Designing a minibinder against a bacterial UBC core domain protein

A leucine lies on the surface of a helix in our target, a bacterial UBC core domain-containing protein. With a nearby isoleucine and valine it forms a hydrophobic patch, bordered by charged and polar residues.

The target sequence is: MTPEVEIAIAELKQVFAEHKIDVDPEDQGGAYVVVHDLGIGERYTPSQTWVGFTINFQYPRSDVYPHFIDPDIHRFDGAGFGQGISGPINWHNRNAIQISRRSNHWNPTHDTAAIKLLKVLEWIRKQ

The starting binder, 64 residues long, is: MSIERAIQIALVRAFEDTRPYLKRVLKENGVSVEEFKDRVRAYDSGLSPEELEEVLAQIEELEQ

The two are predicted to dock like this:
């Protein structure tokens, strides 16, 4: 992994210290990351999911997206998912639903993989 | 983990996920809740006054 990807993973482990995190190095210097048992709110059943994503070897120059969640997740009220959620799809040997939340103004000096994951989680909770 | 990063994370407004982390960073850096609130007030976040007050109220709850 690149030094920048290693720093991103260390921050993820600090912010999400209460959660199991799987890290699998990617050949070009990125990583595949899964954070387990994240709450996504009561609009969903199950209301917890793993969240997977790839940190590209060019990080932090590149945004971190898309994200992937448990394909068994559905809205409790029976409504469909909104725009930016698709699947199921295979990602890194997992069947998953894809969440495509590209940042409008990715700032390489301030935005991190952990901050992006927090923003995606808050977005999911509000859908 | 730096205090500046902690400020940035508090400003995401995702306290359900971040409260244990914020408590730990403040303790490790010897920063009181009141000092942290002052630093957040000084940070150029672009939040509205109402949004900033919500963040400060959540930071106050870290003493819980």
């Amino acid at each position: 992994m690149t030094p920048e990807v290693e720093i991103a993973i260390a921050e993820l482990k600090q912010v999400f210290a209460e959660h199991k995190i799987d890290v699998d190095p990617e050949d070009q210097g990125g990583a595949y990351v899964v954070v387990h048992d994240l709450g996504i709110g009561e609009r969903y059943t199950p209301s917890q999911t793993w969240v997977g994503f790839t940190i590209n070897f060019q990080y932090p120059r590149s945004d971190v997206y898309p994200h992937f969640i448990d394909p068994d997740i559905h809205r409790f009220d029976g409504a469909g998912f909104g725009q930016g959620i698709s699947g199921p799809i295979n990602w890194h040997n997992r069947n998953a639903i894809q969440i495509s939340r590209r940042s409008n103004h990715w700032n390489p000096t301030h935005d991190t993989a952990a901050i992006k994951l927090l923003k995606v989680l808050e977005w999911i909770r509000k859908q | 983990m730096s205090i500046e990063r902690a400020i940035q994370i508090a400003l995401v407004r995702a306290f359900e996920d971040t409260r244990p982390y914020l408590k730990r960073v403040l303790k490790e850096n010897g920063v009181s809740v009141e000092e942290f609130k002052d630093r957040v007030r000084a940070y150029d976040s672009g939040l509205s006054p109402e949004e900033l007050e919500e963040v400060l109220a959540q930071i106050e709850e870290l003493e819980q």

Nothing here has been measured in a binding experiment; all structures and outcomes are computed predictions.

At the start, binder Val12, Ala14, Asp17 and Thr18 surround that leucine, target Leu118. Binder Ile9 and Val12 rest on target Ile115, binder Tyr21 covers target Val15, and binder Asp17 forms a salt bridge with target Arg125. A script chooses the mutations, always in the binder, and applies them to the best design so far.

Design 1 carries p.Tyr21His in the binder's second helix, where the tyrosine lies against target Gln14 and Val15. It underperforms the starting design in silico and is dropped. Histidine touches both residues and adds a hydrogen bond to the backbone of target Gln14, but binder Met1 loses contact with that glutamine. The smaller, more polar ring probably covers the valine less well.

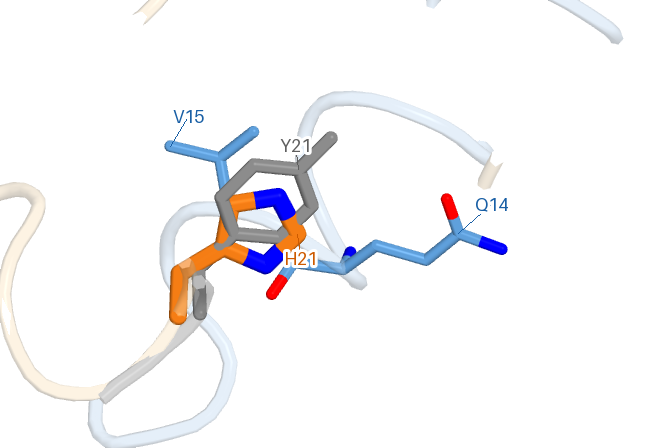
The p.Tyr21His site beside target Gln14 and Val15, with the old side chain gray, the new one orange and target residues blue. Dashes in these pictures mark polar contacts in a single prediction; the text follows the consensus of the predictions, so the two can differ.

Design 2 introduces p.Arg5Tyr in the first helix. The arginine forms a salt bridge with target Glu11 and a hydrogen bond to the backbone of target His110. The modelled interface improves, and this becomes the best design so far. Tyrosine lies against target Glu11 and Thr112 and hydrogen-bonds to the threonine. Binder Ile9 now also reaches target Val15 and Leu118, while binder Val12 leaves target Lys119. A ring with a polar tip may seat the helix more snugly, repaying the lost salt bridge.

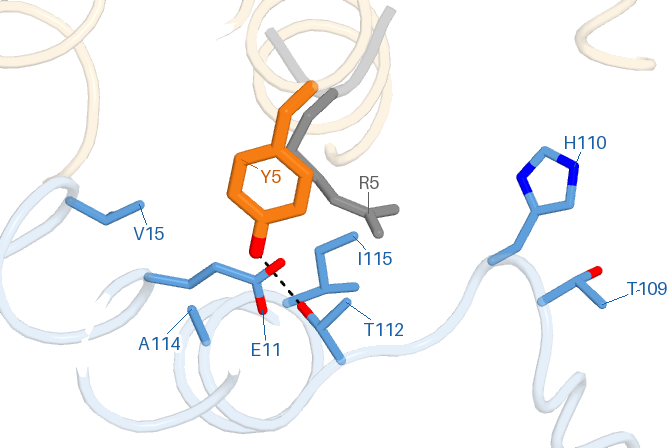
The p.Arg5Tyr site with target Glu11, His110 and Thr112.

Design 3 makes p.Phe15Asn in the second helix, replacing a phenylalanine that has no lasting contact with the target. The mutation is predicted to diminish binding greatly and is discarded. Asparagine only grazes target Glu122 and Arg125. Some contacts appear elsewhere, but binder Ile9 and Val12 leave target Ile115, and binder Ala14 leaves target Leu118. The phenylalanine likely supports the binder's own shape, positioning its neighbours over the patch.

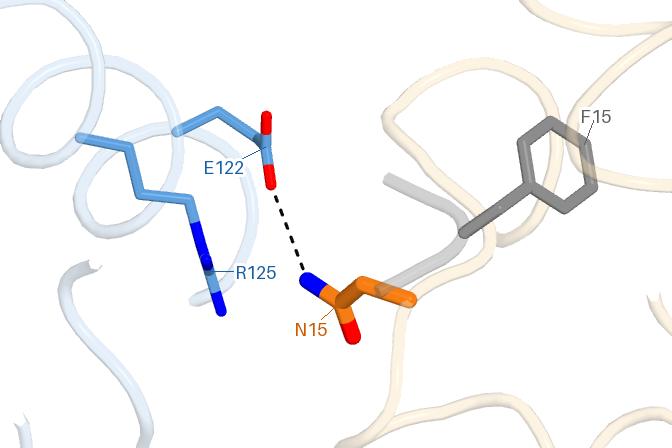
The p.Phe15Asn site with target Glu122 and Arg125.

Design 4 combines p.Tyr5Lys, p.Arg13Asp, p.Glu54Lys and p.Gln58Lys. Binder Tyr5 contacts target Glu11 and Thr112, and binder Arg13, in the loop after the first helix, brushes target Glu122. The other two sit in the fourth helix, with no stable target contact. This design is far inferior by the score and is set aside. The model cannot place it reliably, so there are no new contacts to read. Losing the tyrosine and putting an acid near target Glu122 are both plausible causes.

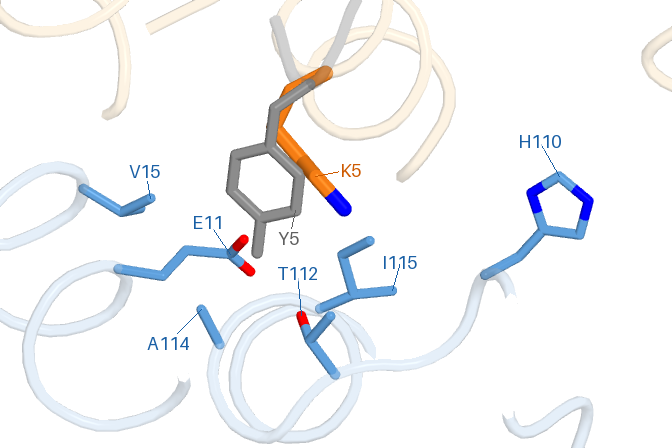
The p.Tyr5Lys site with target Glu11, His110 and Thr112.

Design 5 brings together p.Gln8Arg, p.Val12Ala, p.Glu16Gln and p.Pro20Asn. Binder Gln8, in the first helix, skims target His110 and Ile115, and binder Val12, in the loop, rests on that isoleucine. In the second helix, binder Glu16 and Pro20 touch target Arg125 and Glu18, respectively. The combination outperforms design 2 in silico, and all four mutations are carried forward. Binder Arg8 lies along target His110 and hydrogen-bonds to the backbone of target Thr109 and His110, while binder Asn20 hydrogen-bonds to target Glu18. Binder Gln16 stays against target Arg125, and binder Ala12 meets the patch only lightly. The new hydrogen bonds may explain the gain, though no single mutation can be credited.

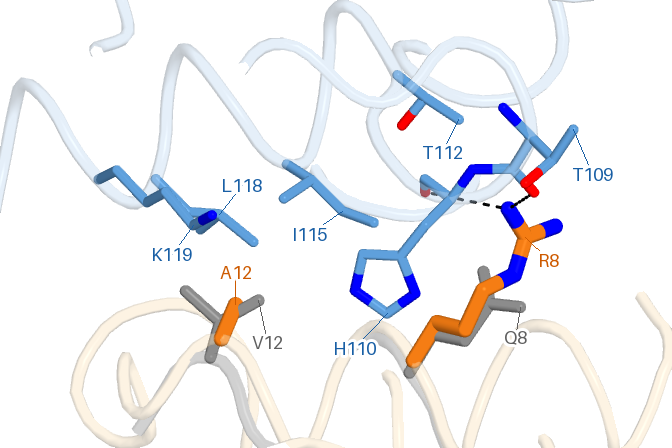
The p.Gln8Arg and p.Val12Ala sites with target Thr109, His110, Ile115 and Leu118.

Design 6 tests p.Arg13Phe, at the loop arginine that just reaches target Glu122. The change is predicted to be harmful, so design 5 stands. Phenylalanine makes the same faint contact, which leaves the result unexplained, although a loose attraction to the glutamate may have been lost.

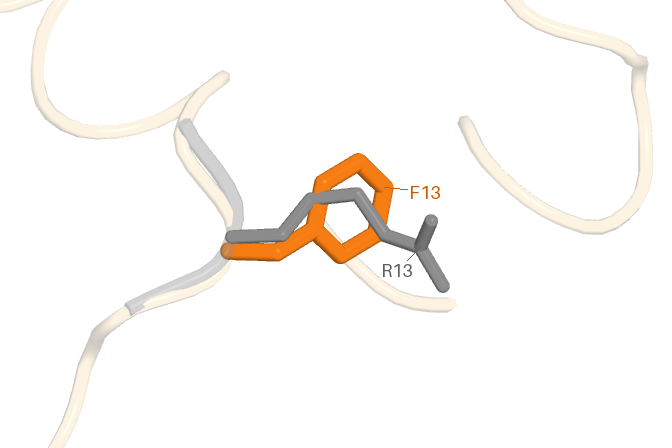
The p.Arg13Phe site, with no target residue near enough to draw.

Design 7 contains p.Tyr5Arg, p.Arg8Gln, p.Phe15Trp and p.Gln16Asp. Binder Tyr5 and Arg8 hold the target loop from Thr109 to Thr112, binder Phe15 has no regular target partner, and binder Gln16 leans on target Arg125. The modelled interface deteriorates sharply, and nothing is kept. Binder positions 5 and 8 return to their earlier contacts, the tryptophan grazes target Glu122, and the aspartate fails to engage the target. Undoing the tyrosine's gain probably contributes, but the other mutations may matter too.

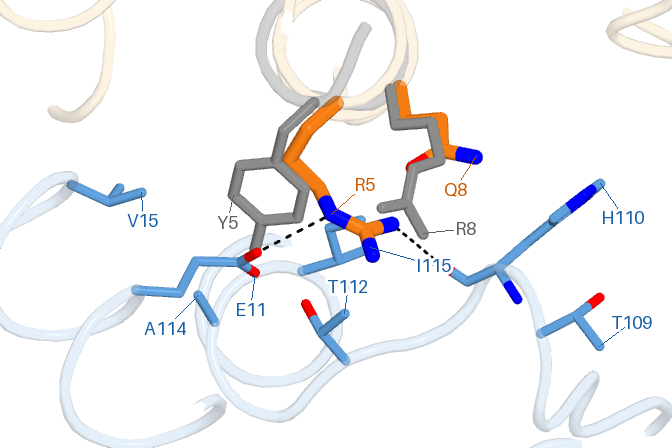
The p.Tyr5Arg and p.Arg8Gln sites with target Glu11, Thr109, His110 and Thr112.

Design 8 has only p.Tyr5Glu, replacing the ring that lies on target Glu11 and Thr112. It is inferior to design 5 by the score and is dropped. The new carboxylate sits near target Glu11, binder Arg8 loses its hydrogen bonds to the target backbone, and binder Tyr43 no longer rests on target His110. Charge repulsion and the missing ring seem to loosen this whole edge of the interface.

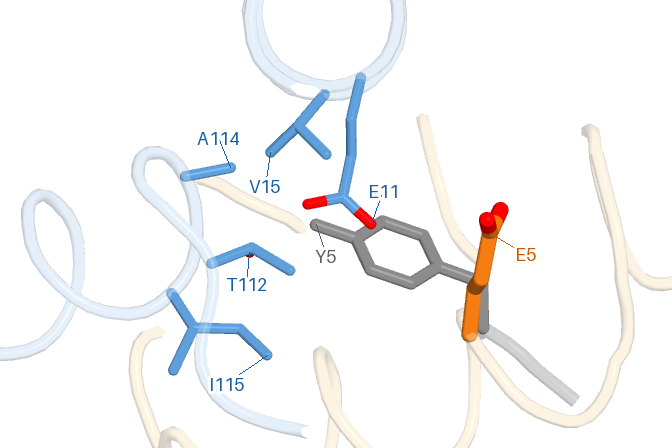
The p.Tyr5Glu site with target Glu11, Thr112 and Ile115.

Design 9 applies p.Ser2Asp near the binder's amino terminus, with p.Gln16Asp, p.Thr18Ile and p.Asn29Gln in the second helix. Binder Gln16 touches target Arg125 and binder Thr18 touches target Leu118; the other two have no persistent target contact. The set is predicted to diminish binding and is not retained. Isoleucine still meets the leucine, and binder positions 2 and 29 remain unengaged. The aspartate at binder position 16, however, sits near target Glu122 instead of against the arginine. Repulsion is a reasonable suspect, though this design does not isolate it.

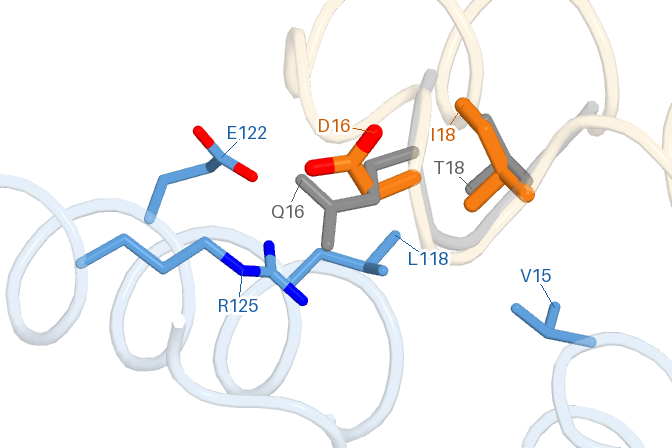
The p.Thr18Ile and p.Gln16Asp sites with target Leu118, Glu122 and Arg125.

Design 10 makes p.Met1Phe at the binder's first residue, which rests against target Gln14. It underperforms badly in silico, and methionine stays. Phenylalanine touches the same glutamine, so the contacts do not account for the loss. Perhaps a flexible chain fits here more easily than a rigid ring.

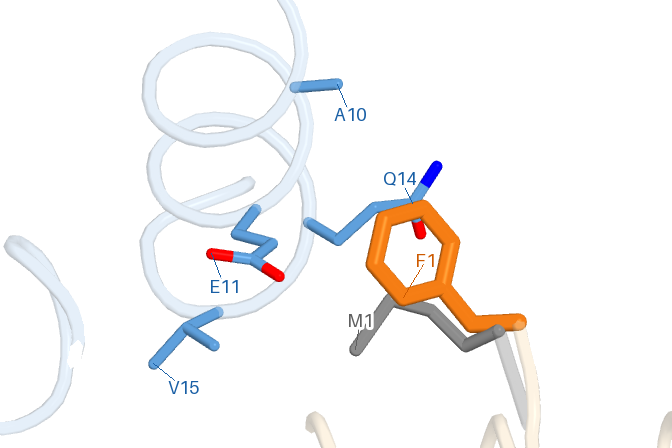
The p.Met1Phe site with target Glu11, Gln14 and Val15.

Design 11 combines p.Tyr5Lys, p.Arg8Glu, p.Arg13Glu and p.Gln16Glu. The first two replace hydrogen-bonding partners of the target loop around His110, and the others replace residues beside target Glu122 and Arg125. Together they are predicted to be very harmful, and design 5 remains the best design so far. No dependable binding arrangement emerges. Glutamate cannot donate hydrogen bonds as arginine does, and added acids may be repelled by the site's glutamates, but we cannot apportion the blame.

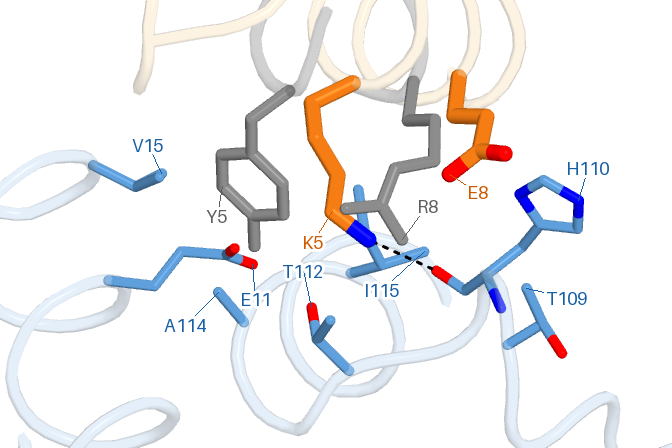
The p.Tyr5Lys and p.Arg8Glu sites with target Glu11, Thr109, His110 and Thr112.

Design 12 introduces p.Asn20Tyr in the second helix, where the asparagine hydrogen-bonds to target Glu18. The modelled interface deteriorates, so asparagine is retained. Tyrosine lies against the glutamate without the hydrogen bond, suggesting that a well-placed donor counts for more here than bulk.

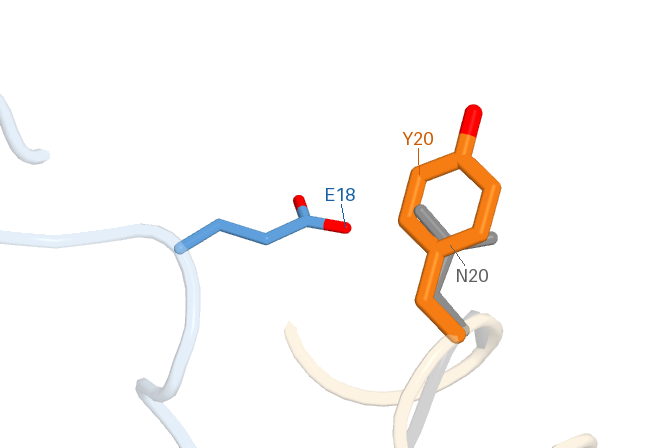
The p.Asn20Tyr site with target Glu18.

Design 13 carries p.Ala12Ile and p.Ala14Val in the loop, with p.Asp17Asn and p.Arg24Gln in the second helix. Binder Ala12 skims the patch, and binder Ala14 touches target Leu118 and Glu122. Binder Asp17 pairs with target Arg125, while binder Arg24 hydrogen-bonds to the backbone of target Gln14. By the score the result is far inferior, and it is discarded. Its position on the target is too uncertain for contacts to be read. Branched side chains may crowd the loop, and losing the salt bridge could add to the cost.

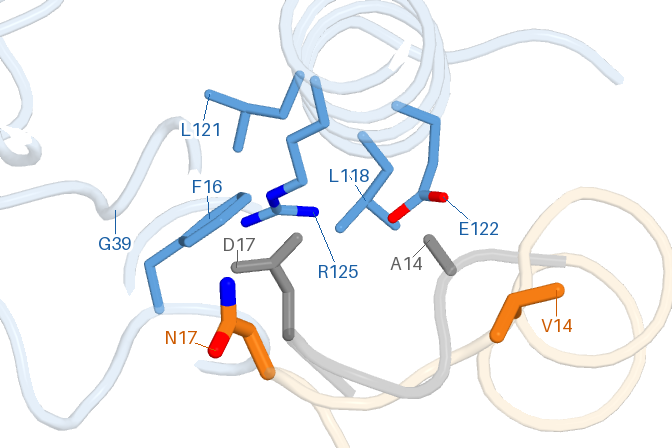
The p.Asp17Asn and p.Ala14Val sites, with the variant overlaid on the earlier design's pose, near target Leu118, Glu122 and Arg125.

Design 14 makes p.Arg13Gln, replacing the loop arginine that brushes target Glu122. It underperforms design 5 in silico and is dropped. Glutamine brushes the same residue, so again the contacts offer no explanation. Like phenylalanine, it may give up a positive charge without supplying anything in return.

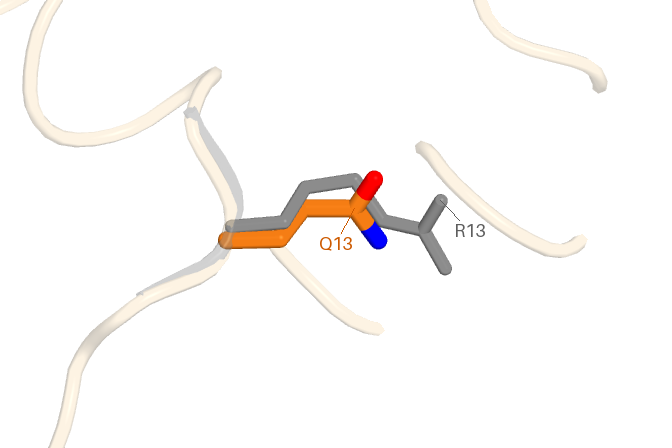
The p.Arg13Gln site, with no target residue within drawing distance.

Design 15 tests p.Arg24Glu, at the second-helix arginine that hydrogen-bonds to the backbone of target Gln14. The reversal of charge is predicted to diminish binding, and arginine stays. Glutamate makes no lasting target contact, probably because it is shorter and cannot donate a hydrogen bond to a backbone carbonyl.

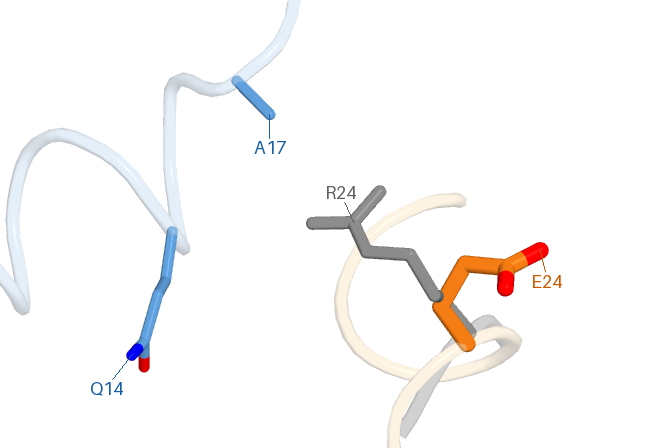
The p.Arg24Glu site with target Gln14 and Ala17.

Design 16 places p.Arg13Pro in the loop, where the arginine has only its glancing contact with target Glu122. It is superior to design 5 by the score and is kept. Proline settles against target Lys119 and Glu122, and binder Ala12 closes onto target Ile115. Binder Ala14 loses contact with target Glu122, but binder Asp17 is also no longer close to that like charge. Proline restricts the backbone as phenylalanine and glutamine cannot, so it may hold the loop in a shape worth more than the lost charge.

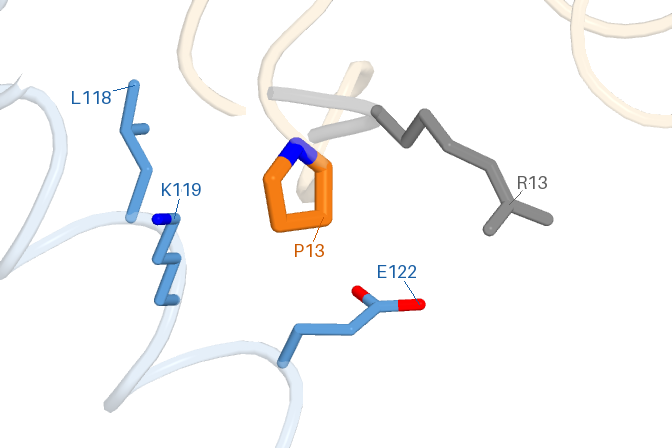
The p.Arg13Pro site with target Leu118, Lys119 and Glu122.

Design 16 is the best overall. It carries p.Arg5Tyr, p.Gln8Arg, p.Val12Ala, p.Arg13Pro, p.Glu16Gln and p.Pro20Asn, far outperforms the starting design in silico, and has a confidently predicted interface.

Its sequence is: MSIEYAIRIALAPAFQDTRNYLKRVLKENGVSVEEFKDRVRAYDSGLSPEELEEVLAQIEELEQ

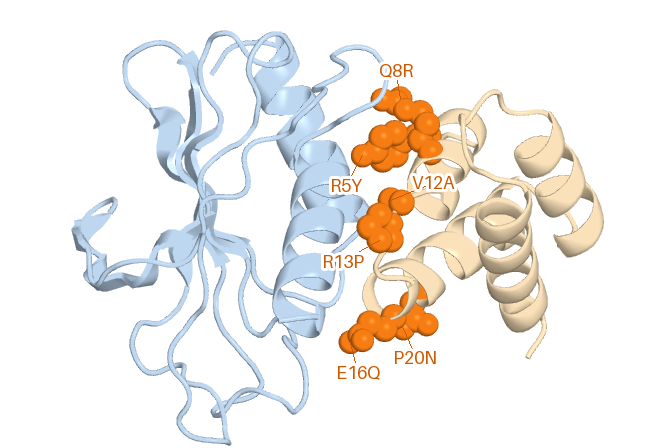
The whole final complex, with the target pale blue, the binder pale orange and the side chains that differ from the start as orange spheres.

What does this target want from a binder? The predictions favor covering target Val15, Ile115 and Leu118 with binder Ile9, Thr18, Tyr21 and a compact loop of Ala12, Pro13 and Ala14, apparently supported by binder Phe15. Around that patch, they favor a tyrosine at binder position 5 for target Glu11 and Thr112, a flexible methionine at position 1, and hydrogen-bond donors: arginines at binder positions 8 and 24 for the target backbone, and asparagine at position 20 for target Glu18. Binder Asp17 and a neutral Gln16 face target Arg125. The preferences at binder positions 8, 12, 14, 16, 17 and 18 are less certain because these change only in groups, and the case for Ile9 rests on contacts alone.

The predictions disfavor acids at binder positions 5 and 24, and probably at 16, as well as phenylalanine at 1 or 13 and tyrosine at 20. They also warn against trading the rings at binder positions 15 and 21 for smaller polar side chains, even where the ring itself makes no lasting contact with the target.